# Side-chain replacements in a minibinder against YajD

A tryptophan directly following a proline is the most distinctive residue of the surface examined here on YajD, a putative HNH nuclease from Bifidobacterium. The target sequence may represent a single domain, and the binder was a 74-residue miniprotein.

Target sequence: MPGKPRARCSHPGCTLKAVRDGLCDRHQRQPWQHPSAHTRMRAEYSAEWRRVRCFVLERDHHACRRCGRTGCHIVDHIIPIGAGGAFLDPNNCQTLCEQCNDWKNADDRRRYPKIFH

Starting binder: GGLFFDLSNVSYDDFIEAVKEVAKEYGVSEEKVAESFLKMFGLTKKEQKKAIEDLGLTKYQMRQVLSLVAKDLQ

Folding the sequences together gives this model.
């Protein structure tokens, strides 16, 4: 089977032109659900982020994944989104308390110096 | 503000400061950075203070998102 036409979106059934990574604007991957890992945040993502955030807090029982402190409300990206981490993938999210989040931010600066100043 | 009361949550003042810093760093318009961010999250200028605070992003996450927006505007 030859590949999809070079200028066309590779999403099954789509006839739109590809604009990046072989996909059209509508089918740019979501970090966890769609083929495009390069998706910029779009208007509908605020609702998706709120849903993911609530899911992760409930998954973690509002407890810090690093130290176990309860009553936490921070949902941190394990791989920072500035380093290409999936914004909307619950598997790239963890609940942290404030102190552990501060530690994690410092750790991120060491691991990904090019995305921090 | 918002449903998630946490000192690490981004206030509107934190957002404005981050917009200014990022716009300067990337050499792009503050207005365009702020506008593109609001558009990206589907937020209107009305109640933007509450809407931004309700996103539940940290200062760190906010800065990263704004940097991605600014880089895209270059």
């Amino acid at each position: 089977m030859p590949g999809k036409p070079r200028a066309r979106c590779s999403h099954p059934g789509c006839t739109l032109k590809a604009v990046r990574d072989g996909l059209c604007d509508r089918h740019q991957r979501q970090p966890w659900q769609h083929p495009s890992a390069h998706t910029r945040m779009r208007a509908e993502y605020s609702a998706e982020w709120r849903r993911v955030r609530c899911f992760v807090l409930e998954r973690d029982h509002h407890a810090c994944r690093r130290c176990g402190r309860t009553g936490c409300h921070i949902v941190d990206h394990i791989i920072p989104i500035g380093a290409g981490g999936a914004f909307l993938d619950p598997n790239n999210c963890q609940t942290l308390c404030e102190q552990c989040n501060d530690w994690k931010n410092a750790d991120d600066r060491r691991r990904y110096p090019k995305i921090f100043h | 503000g918002g449903l998630f009361f946490d000192l690490s949550n981004v206030s509107y003042d934190d957002f404005i400061e981050a917009v200014k810093e990022v716009a300067k760093e990337y050499g792009v318009s503050e207005e365009k950075v702020a506008e593109s961010f609001l558009k990206m999250f589907g937020l209107t200028k009305k109640e933007q203070k509450k809407a931004i605070e309700d996103l539940g992003l940290t200062k760190y996450q906010m800065r990263q998102v704004l940097s991605l927006v600014a880089k895209d505007l270059q």

All structures and outcomes came from computational prediction, and none was confirmed by experiment. Each variant was built on the current lead, the best design up to that point, and compared with it. Replacements always refer to the binder.

## The binder's helices and connecting loops

The starting design could not be placed reliably on the target, so its residues had no assignable contacts. The first variant carried Leu7→Ile + Leu55→Arg + Leu57→Met + Gln61→Leu, spanning two loops and helices 3 and 4. Against the starting design, its predicted binding was weaker. It also lacked a reliable placement, leaving the loss unexplained.

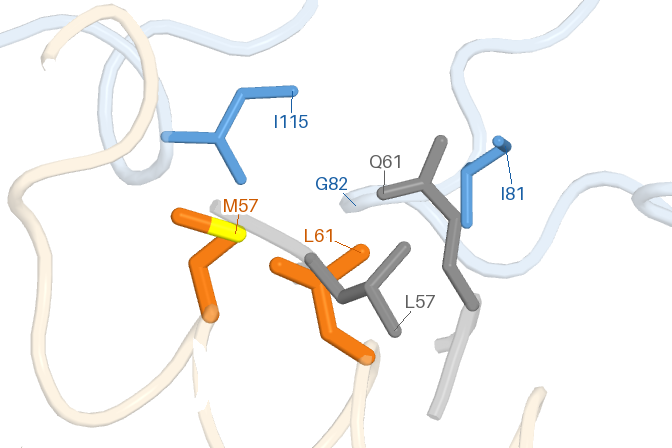
Gln61→Leu and Leu57→Met near target Ile81, Gly82 and Ile115, with the old binder overlaid on the new pose; old side chains are gray, new ones orange and target residues blue. Only one of the repeated predictions is pictured each time, with dashes for its possible hydrogen bonds; the text goes by what most predictions agree on, which may be fewer bonds.

Val65→Glu + Leu68→Met replaced two hydrophobic residues in helix 4. Modelled affinity turned out lower, and the position of the binder remained uncertain. A charge on a hydrophobic helix face may have been costly, although the glutamate was not tested alone.

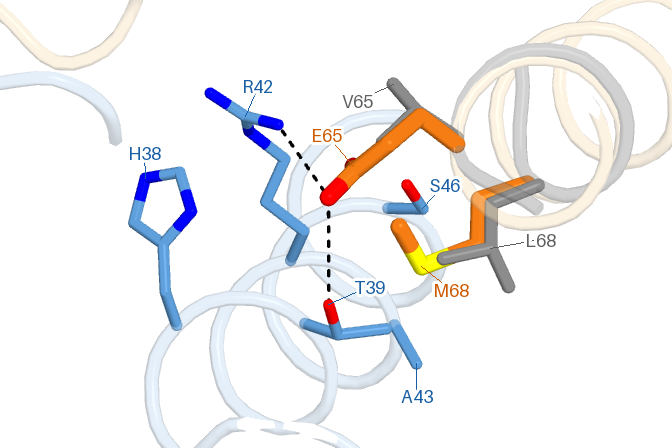
Leu68→Met and Val65→Glu near target His38, Arg42 and Ser46, with the old binder overlaid.

Asp6→Ile + Met40→Gln + Phe41→Leu + Gln61→Phe altered the N-terminal loop and helices 2 and 4. In terms of predicted binding, this was a step backward. Helix 2 lost nonpolar bulk, but no dependable interface linked that to the result.

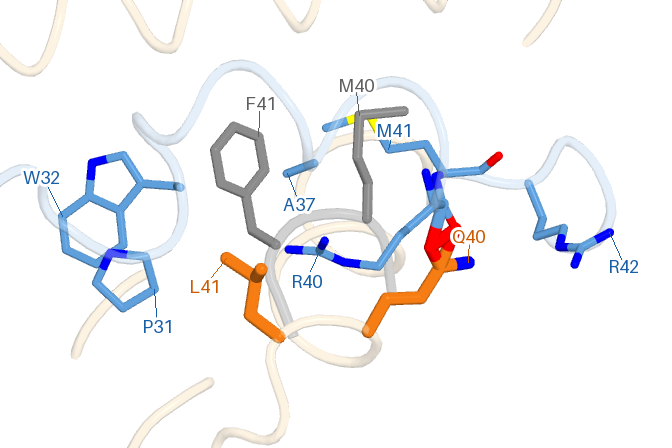
Phe41→Leu and Met40→Gln near target Pro31, Trp32 and Met41, with the old binder overlaid.

Phe4→Trp + Glu25→Phe + Gly42→Ser + Leu57→Arg changed three loop positions and removed a charge from helix 1. The variant was computed to be affinity-reducing. Its docking was too uncertain to suggest why.

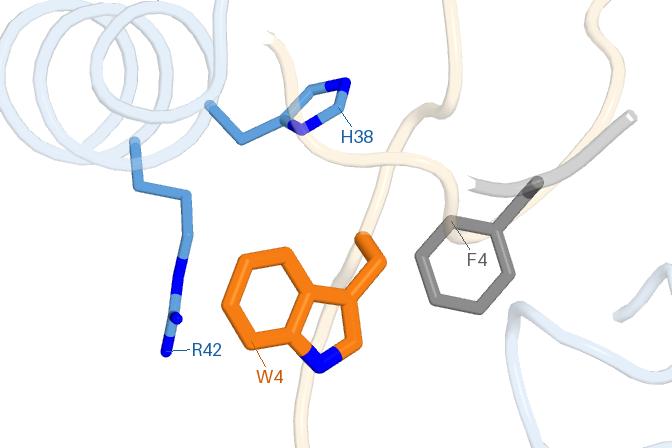
Phe4→Trp near target His38 and Arg42, with the old binder overlaid.

Tyr26→Leu + Phe41→Tyr + Gly42→Val + Gln61→Asn affected helices 1, 2 and 4 and the glycine following helix 2. The set was expected to lower affinity for the target. Valine permits fewer backbone conformations than glycine, but no trustworthy contacts supported any particular cause.

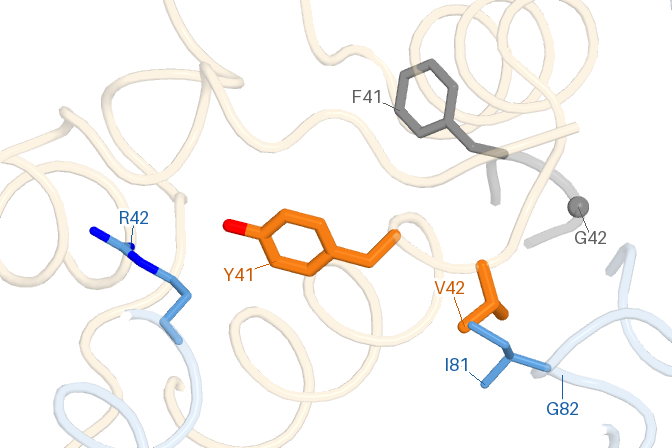
Phe41→Tyr and Gly42→Val near target Arg42, Ile81 and Gly82, with the old binder overlaid.

Phe4→Leu + Leu68→Tyr removed an aromatic ring from the N-terminal loop and added one to helix 4. Relative to the current lead, predicted binding was weaker. Again, no definite binding mode emerged.

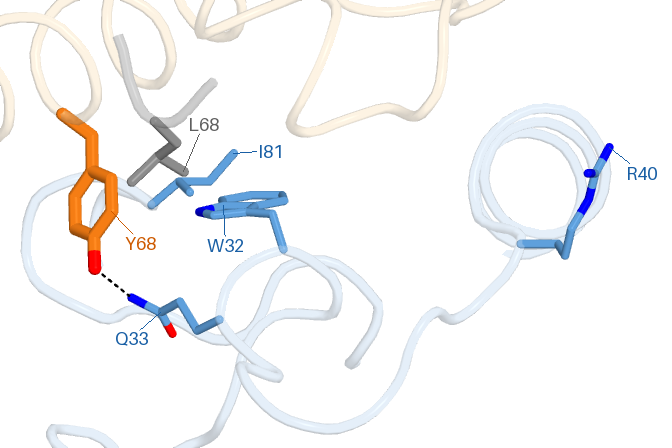
Leu68→Tyr near target Trp32, Gln33, Arg40 and Ile81.

Phe41→Leu + Gly42→Thr + Leu57→Met + Tyr60→Met removed rings from helices 2 and 4 and altered two loops. Computed affinity came out lower. The complex stayed poorly defined, so the cause was unresolved.

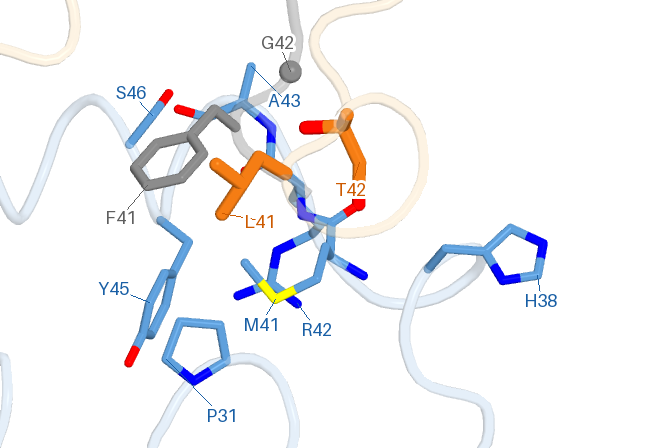
Phe41→Leu and Gly42→Thr near target Pro31, Met41, Tyr45 and Ser46.

Phe4→Met + Glu25→His + Phe41→Gln + Leu57→Tyr included a polar replacement in helix 2. For modelled binding, it was a setback, again without a credible placement. None of these variants was carried forward.

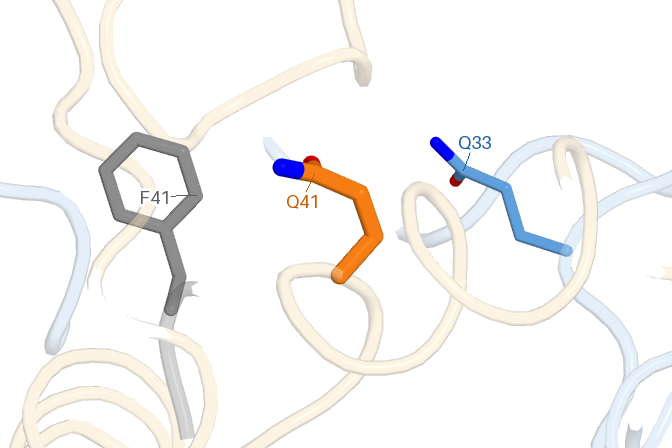
Phe41→Gln near target Gln33, with the old binder overlaid.

## The Trp49 helix and the surface around Trp32

Glu25→Phe + Gly56→Pro changed helix 1 and the loop after helix 3, where the starting residues had no established partners. The pair was classed as affinity-neutral in the prediction. Binder Phe25 rested against target His117, while binder Pro56 lay against target Trp49, Arg50 and Arg53 and formed a backbone hydrogen bond to Trp49. These contacts brought no clear advantage, and the starting design remained the lead.

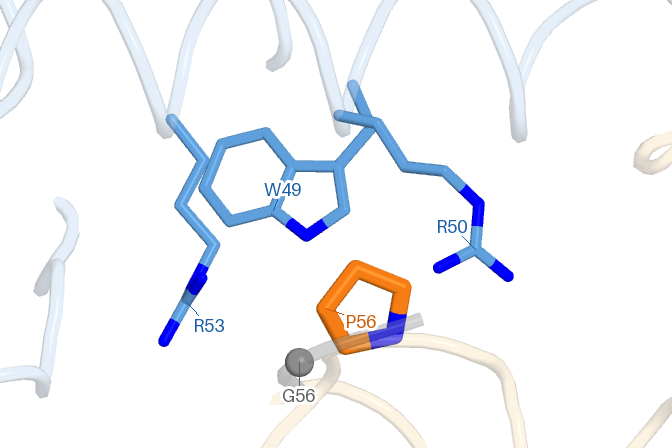
Gly56→Pro beside target Trp49, Arg50 and Arg53.

Leu7→Asp + Ser8→Gly + Lys39→Gly + Val65→Ile was therefore also made on the undocked starting design, changing the N-terminal loop and helices 2 and 4. It was expected to raise affinity greatly and became the current lead. Binder Ile65 packed against target Trp32 and Ile81, a nonpolar surface suited to a branched aliphatic side chain. The new glycines at 8 and 39 only grazed target Ile74 and Met41, respectively, and binder Asp7 sat near the like charge of target Glu98. Ile65 was a plausible contributor, but removing side chains or freeing the backbone could also have mattered.

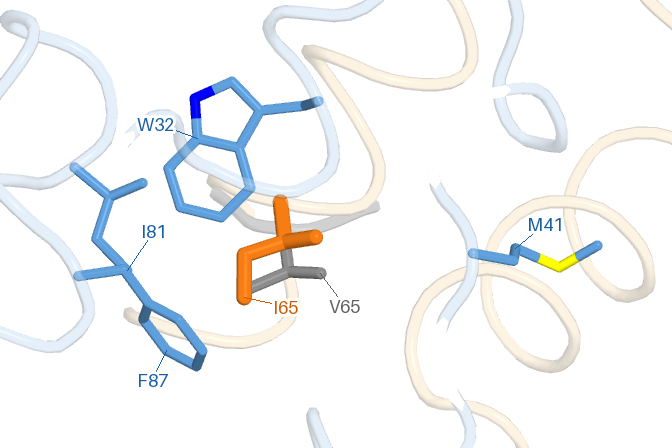
Val65→Ile among target Trp32, Met41, Ile81 and Phe87.

## The Asn105 region and neighboring contacts

The next variant was Val10→Pro + Leu57→Met + Tyr60→Asn + Arg63→Tyr. Binder Leu57 had packed against target Trp49, and binder Tyr60 against target Asn105, Asp108 and Phe116, with a hydrogen bond to Asp108. Val10 and Arg63 had no consistent partners. Predicted binding was stronger than that of the current lead, and all four replacements were kept.

Binder Met57 reached both Trp49 and Phe87 of the target, and binder Asn60 hydrogen-bonded to target Asn105, while Pro10 and Tyr63 made no lasting contact. Binder Gln64 and Ile65 gained packing against target Gly82 and Phe87, respectively, and binder Leu55 lost target Ser46. A flexible methionine against aromatic rings and a pairing of amides may both have helped. Met57 had also appeared in two unsuccessful variants, so it was not sufficient in every context.

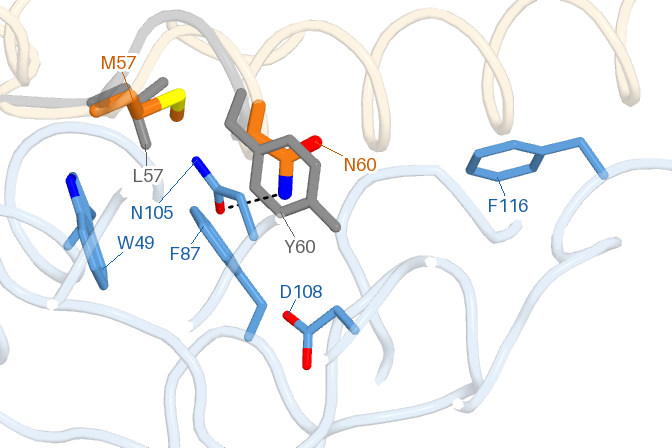
Tyr60→Asn and Leu57→Met with target Trp49, Phe87, Asn105, Asp108 and Phe116.

In Asp7→Pro + Leu43→His + Asp54→Asn + Ser67→Ala, the old Asp7 had lain against target Glu98, and the old Asp54 had made a backbone hydrogen bond to target Arg50. The other two positions had no persistent contacts. Modelled affinity was essentially unchanged, and the lead stood. Binder Pro7 only brushed Glu98 and Asn54 kept the backbone bond, but binder Leu55 lost its backbone bond to target Trp49. Relief of charge repulsion may have been minor or offset by that loss.

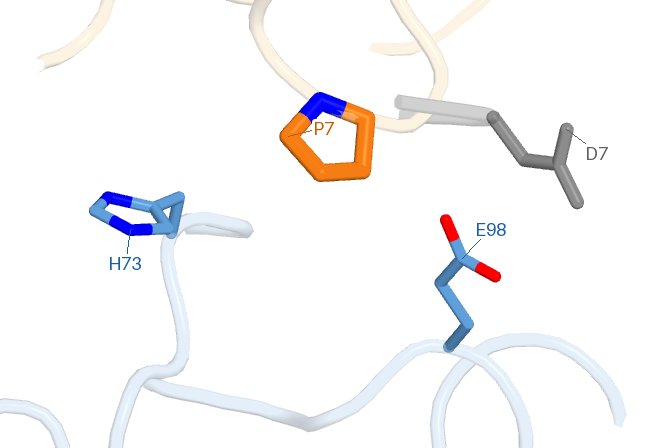
Asp7→Pro near target His73 and Glu98.

Leu3→Val + Asn60→Glu + Leu68→Ile + Asp72→Asn followed. Binder Asn60 had been hydrogen-bonded to target Asn105, Leu68 had packed against target Trp32, Asp72 had skimmed target Trp32 and Gln33, and Leu3 had no steady partner. In terms of predicted binding, this was a large step backward. The binder shifted, and its Glu60 touched target Asn105 and Phe116 without the hydrogen bond. New packing of binder Ile68 against target Ile81, and of binder Leu55 against target Ser46, did not compensate. The lost bond and an added negative charge near target Asp108 were possible causes.

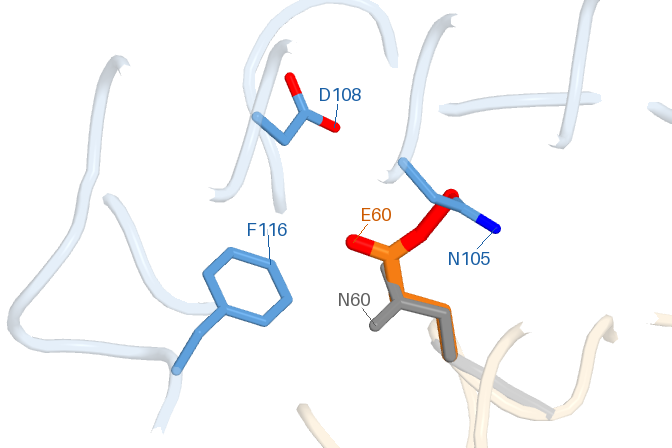
Asn60→Glu near target Asn105, Asp108 and Phe116.

## Helix 2 and the margins of the interface

Met40→Phe + Asp54→Glu replaced a methionine that packed against target Pro31 and Trp32 and an aspartate whose backbone bonded to target Arg50. The prediction classed the pair as strongly affinity-reducing. Binder Phe40 contacted target Trp32 and Met41 but not Pro31, Glu54 scarcely reached Arg50, and binder Ile65 lost Trp32. The rigid ring may have disturbed packing around the tryptophan, though the lost backbone bond could also have contributed.

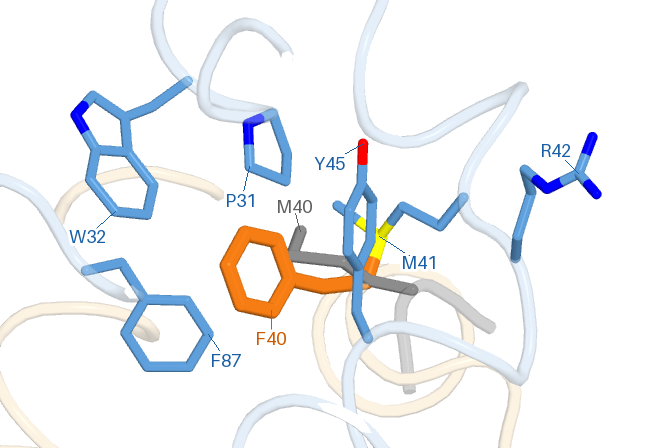
Met40→Phe among target Pro31, Trp32, Met41, Tyr45 and Phe87.

Gly2→Ser + Ala18→Leu changed residues in the N-terminal loop and helix 1, neither in regular contact with the target. The pair was expected to raise affinity and was carried forward. Neither new residue engaged the target, but binder Tyr63 gained packing against target Phe116 while binder Gln64 lost packing against target Gly82. The benefit was presumably indirect, perhaps through the binder's own fold.

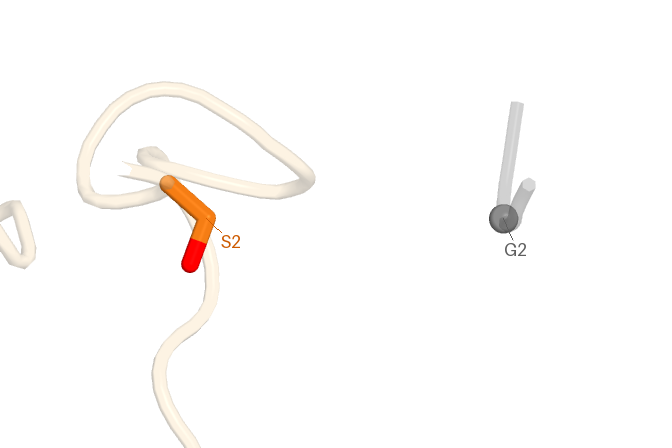
Gly2→Ser with the old binder overlaid and no target residue close enough to draw.

Tyr26→Asp + Met40→Arg + Met57→Gly + Asn60→Trp replaced binder residues that had, respectively, grazed target His117, packed against Pro31 and Trp32, packed against Trp49 and Phe87, and hydrogen-bonded to Asn105. Against the current lead, predicted binding was far weaker. The variant could no longer be placed reliably, probably because both hydrophobic methionines and a polar contact were lost together.

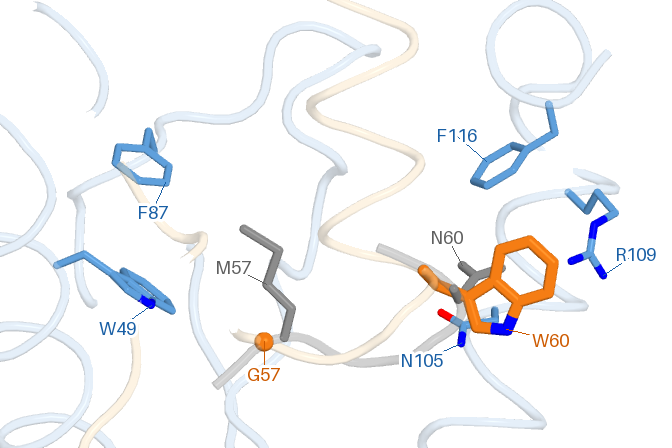
Asn60→Trp and Met57→Gly near target Trp49, Phe87, Asn105, Arg109 and Phe116.

## The assembled interface

The best design was the lead obtained with Gly2→Ser + Ala18→Leu. It also retained Leu7→Asp + Ser8→Gly + Lys39→Gly + Val65→Ile and Val10→Pro + Leu57→Met + Tyr60→Asn + Arg63→Tyr. Its interface was modelled with confidence, and its predicted binding was far stronger than at the start.

Final binder: GSLFFDDGNPSYDDFIELVKEVAKEYGVSEEKVAESFLGMFGLTKKEQKKAIEDLGMTKNQMYQILSLVAKDLQ

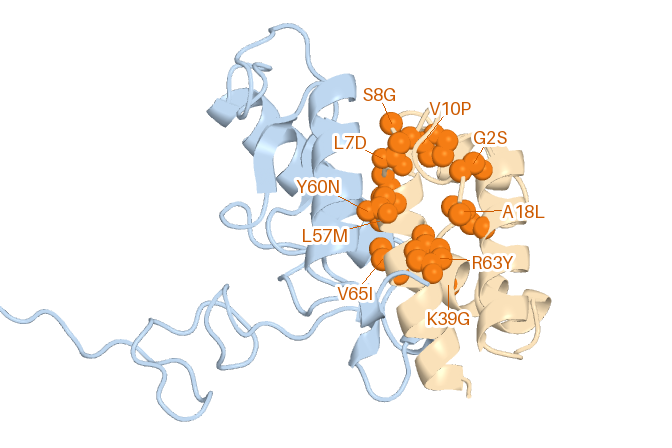
The final complex, with the target pale blue, the binder pale orange and side chains differing from the start as orange spheres.

The predictions favored nonpolar side chains against the target's aromatic residues. Binder Met40, Ile65 and Leu68 surrounded target Trp32, with Ile65 also reaching Ile81 and Phe87. Binder Met57 spanned target Trp49 and Phe87, Phe41 lay against target Tyr45, Ser46 and Phe87, and Tyr63 met target Phe116. At the N-terminus, binder Leu3 and Phe4 rested against target Arg109 and Asn105, respectively.

Around this core, the models favored hydrogen-bonding groups. Binder Asn60 bonded to target Asn105, Asp7 to Asn101 and Asn105, and Glu25 to His117, although Asp7 and Glu25 were each replaced in a variant with little predicted change. Binder Gln61 bonded to target His77 and the Val75 backbone, and Gln64 to the backbone of target Ile81 and Gly82. Backbone hydrogen bonds joined binder positions 55 and 56 to the target's Trp49 helix.

The predictions disfavored variants with a ring or charge at binder position 40, glutamate or tryptophan at 60, glycine at 57, glutamate at 65, or any tested replacement of Phe41 or Leu68. Because no replacement was tested alone, these preferences remained inferences from combinations.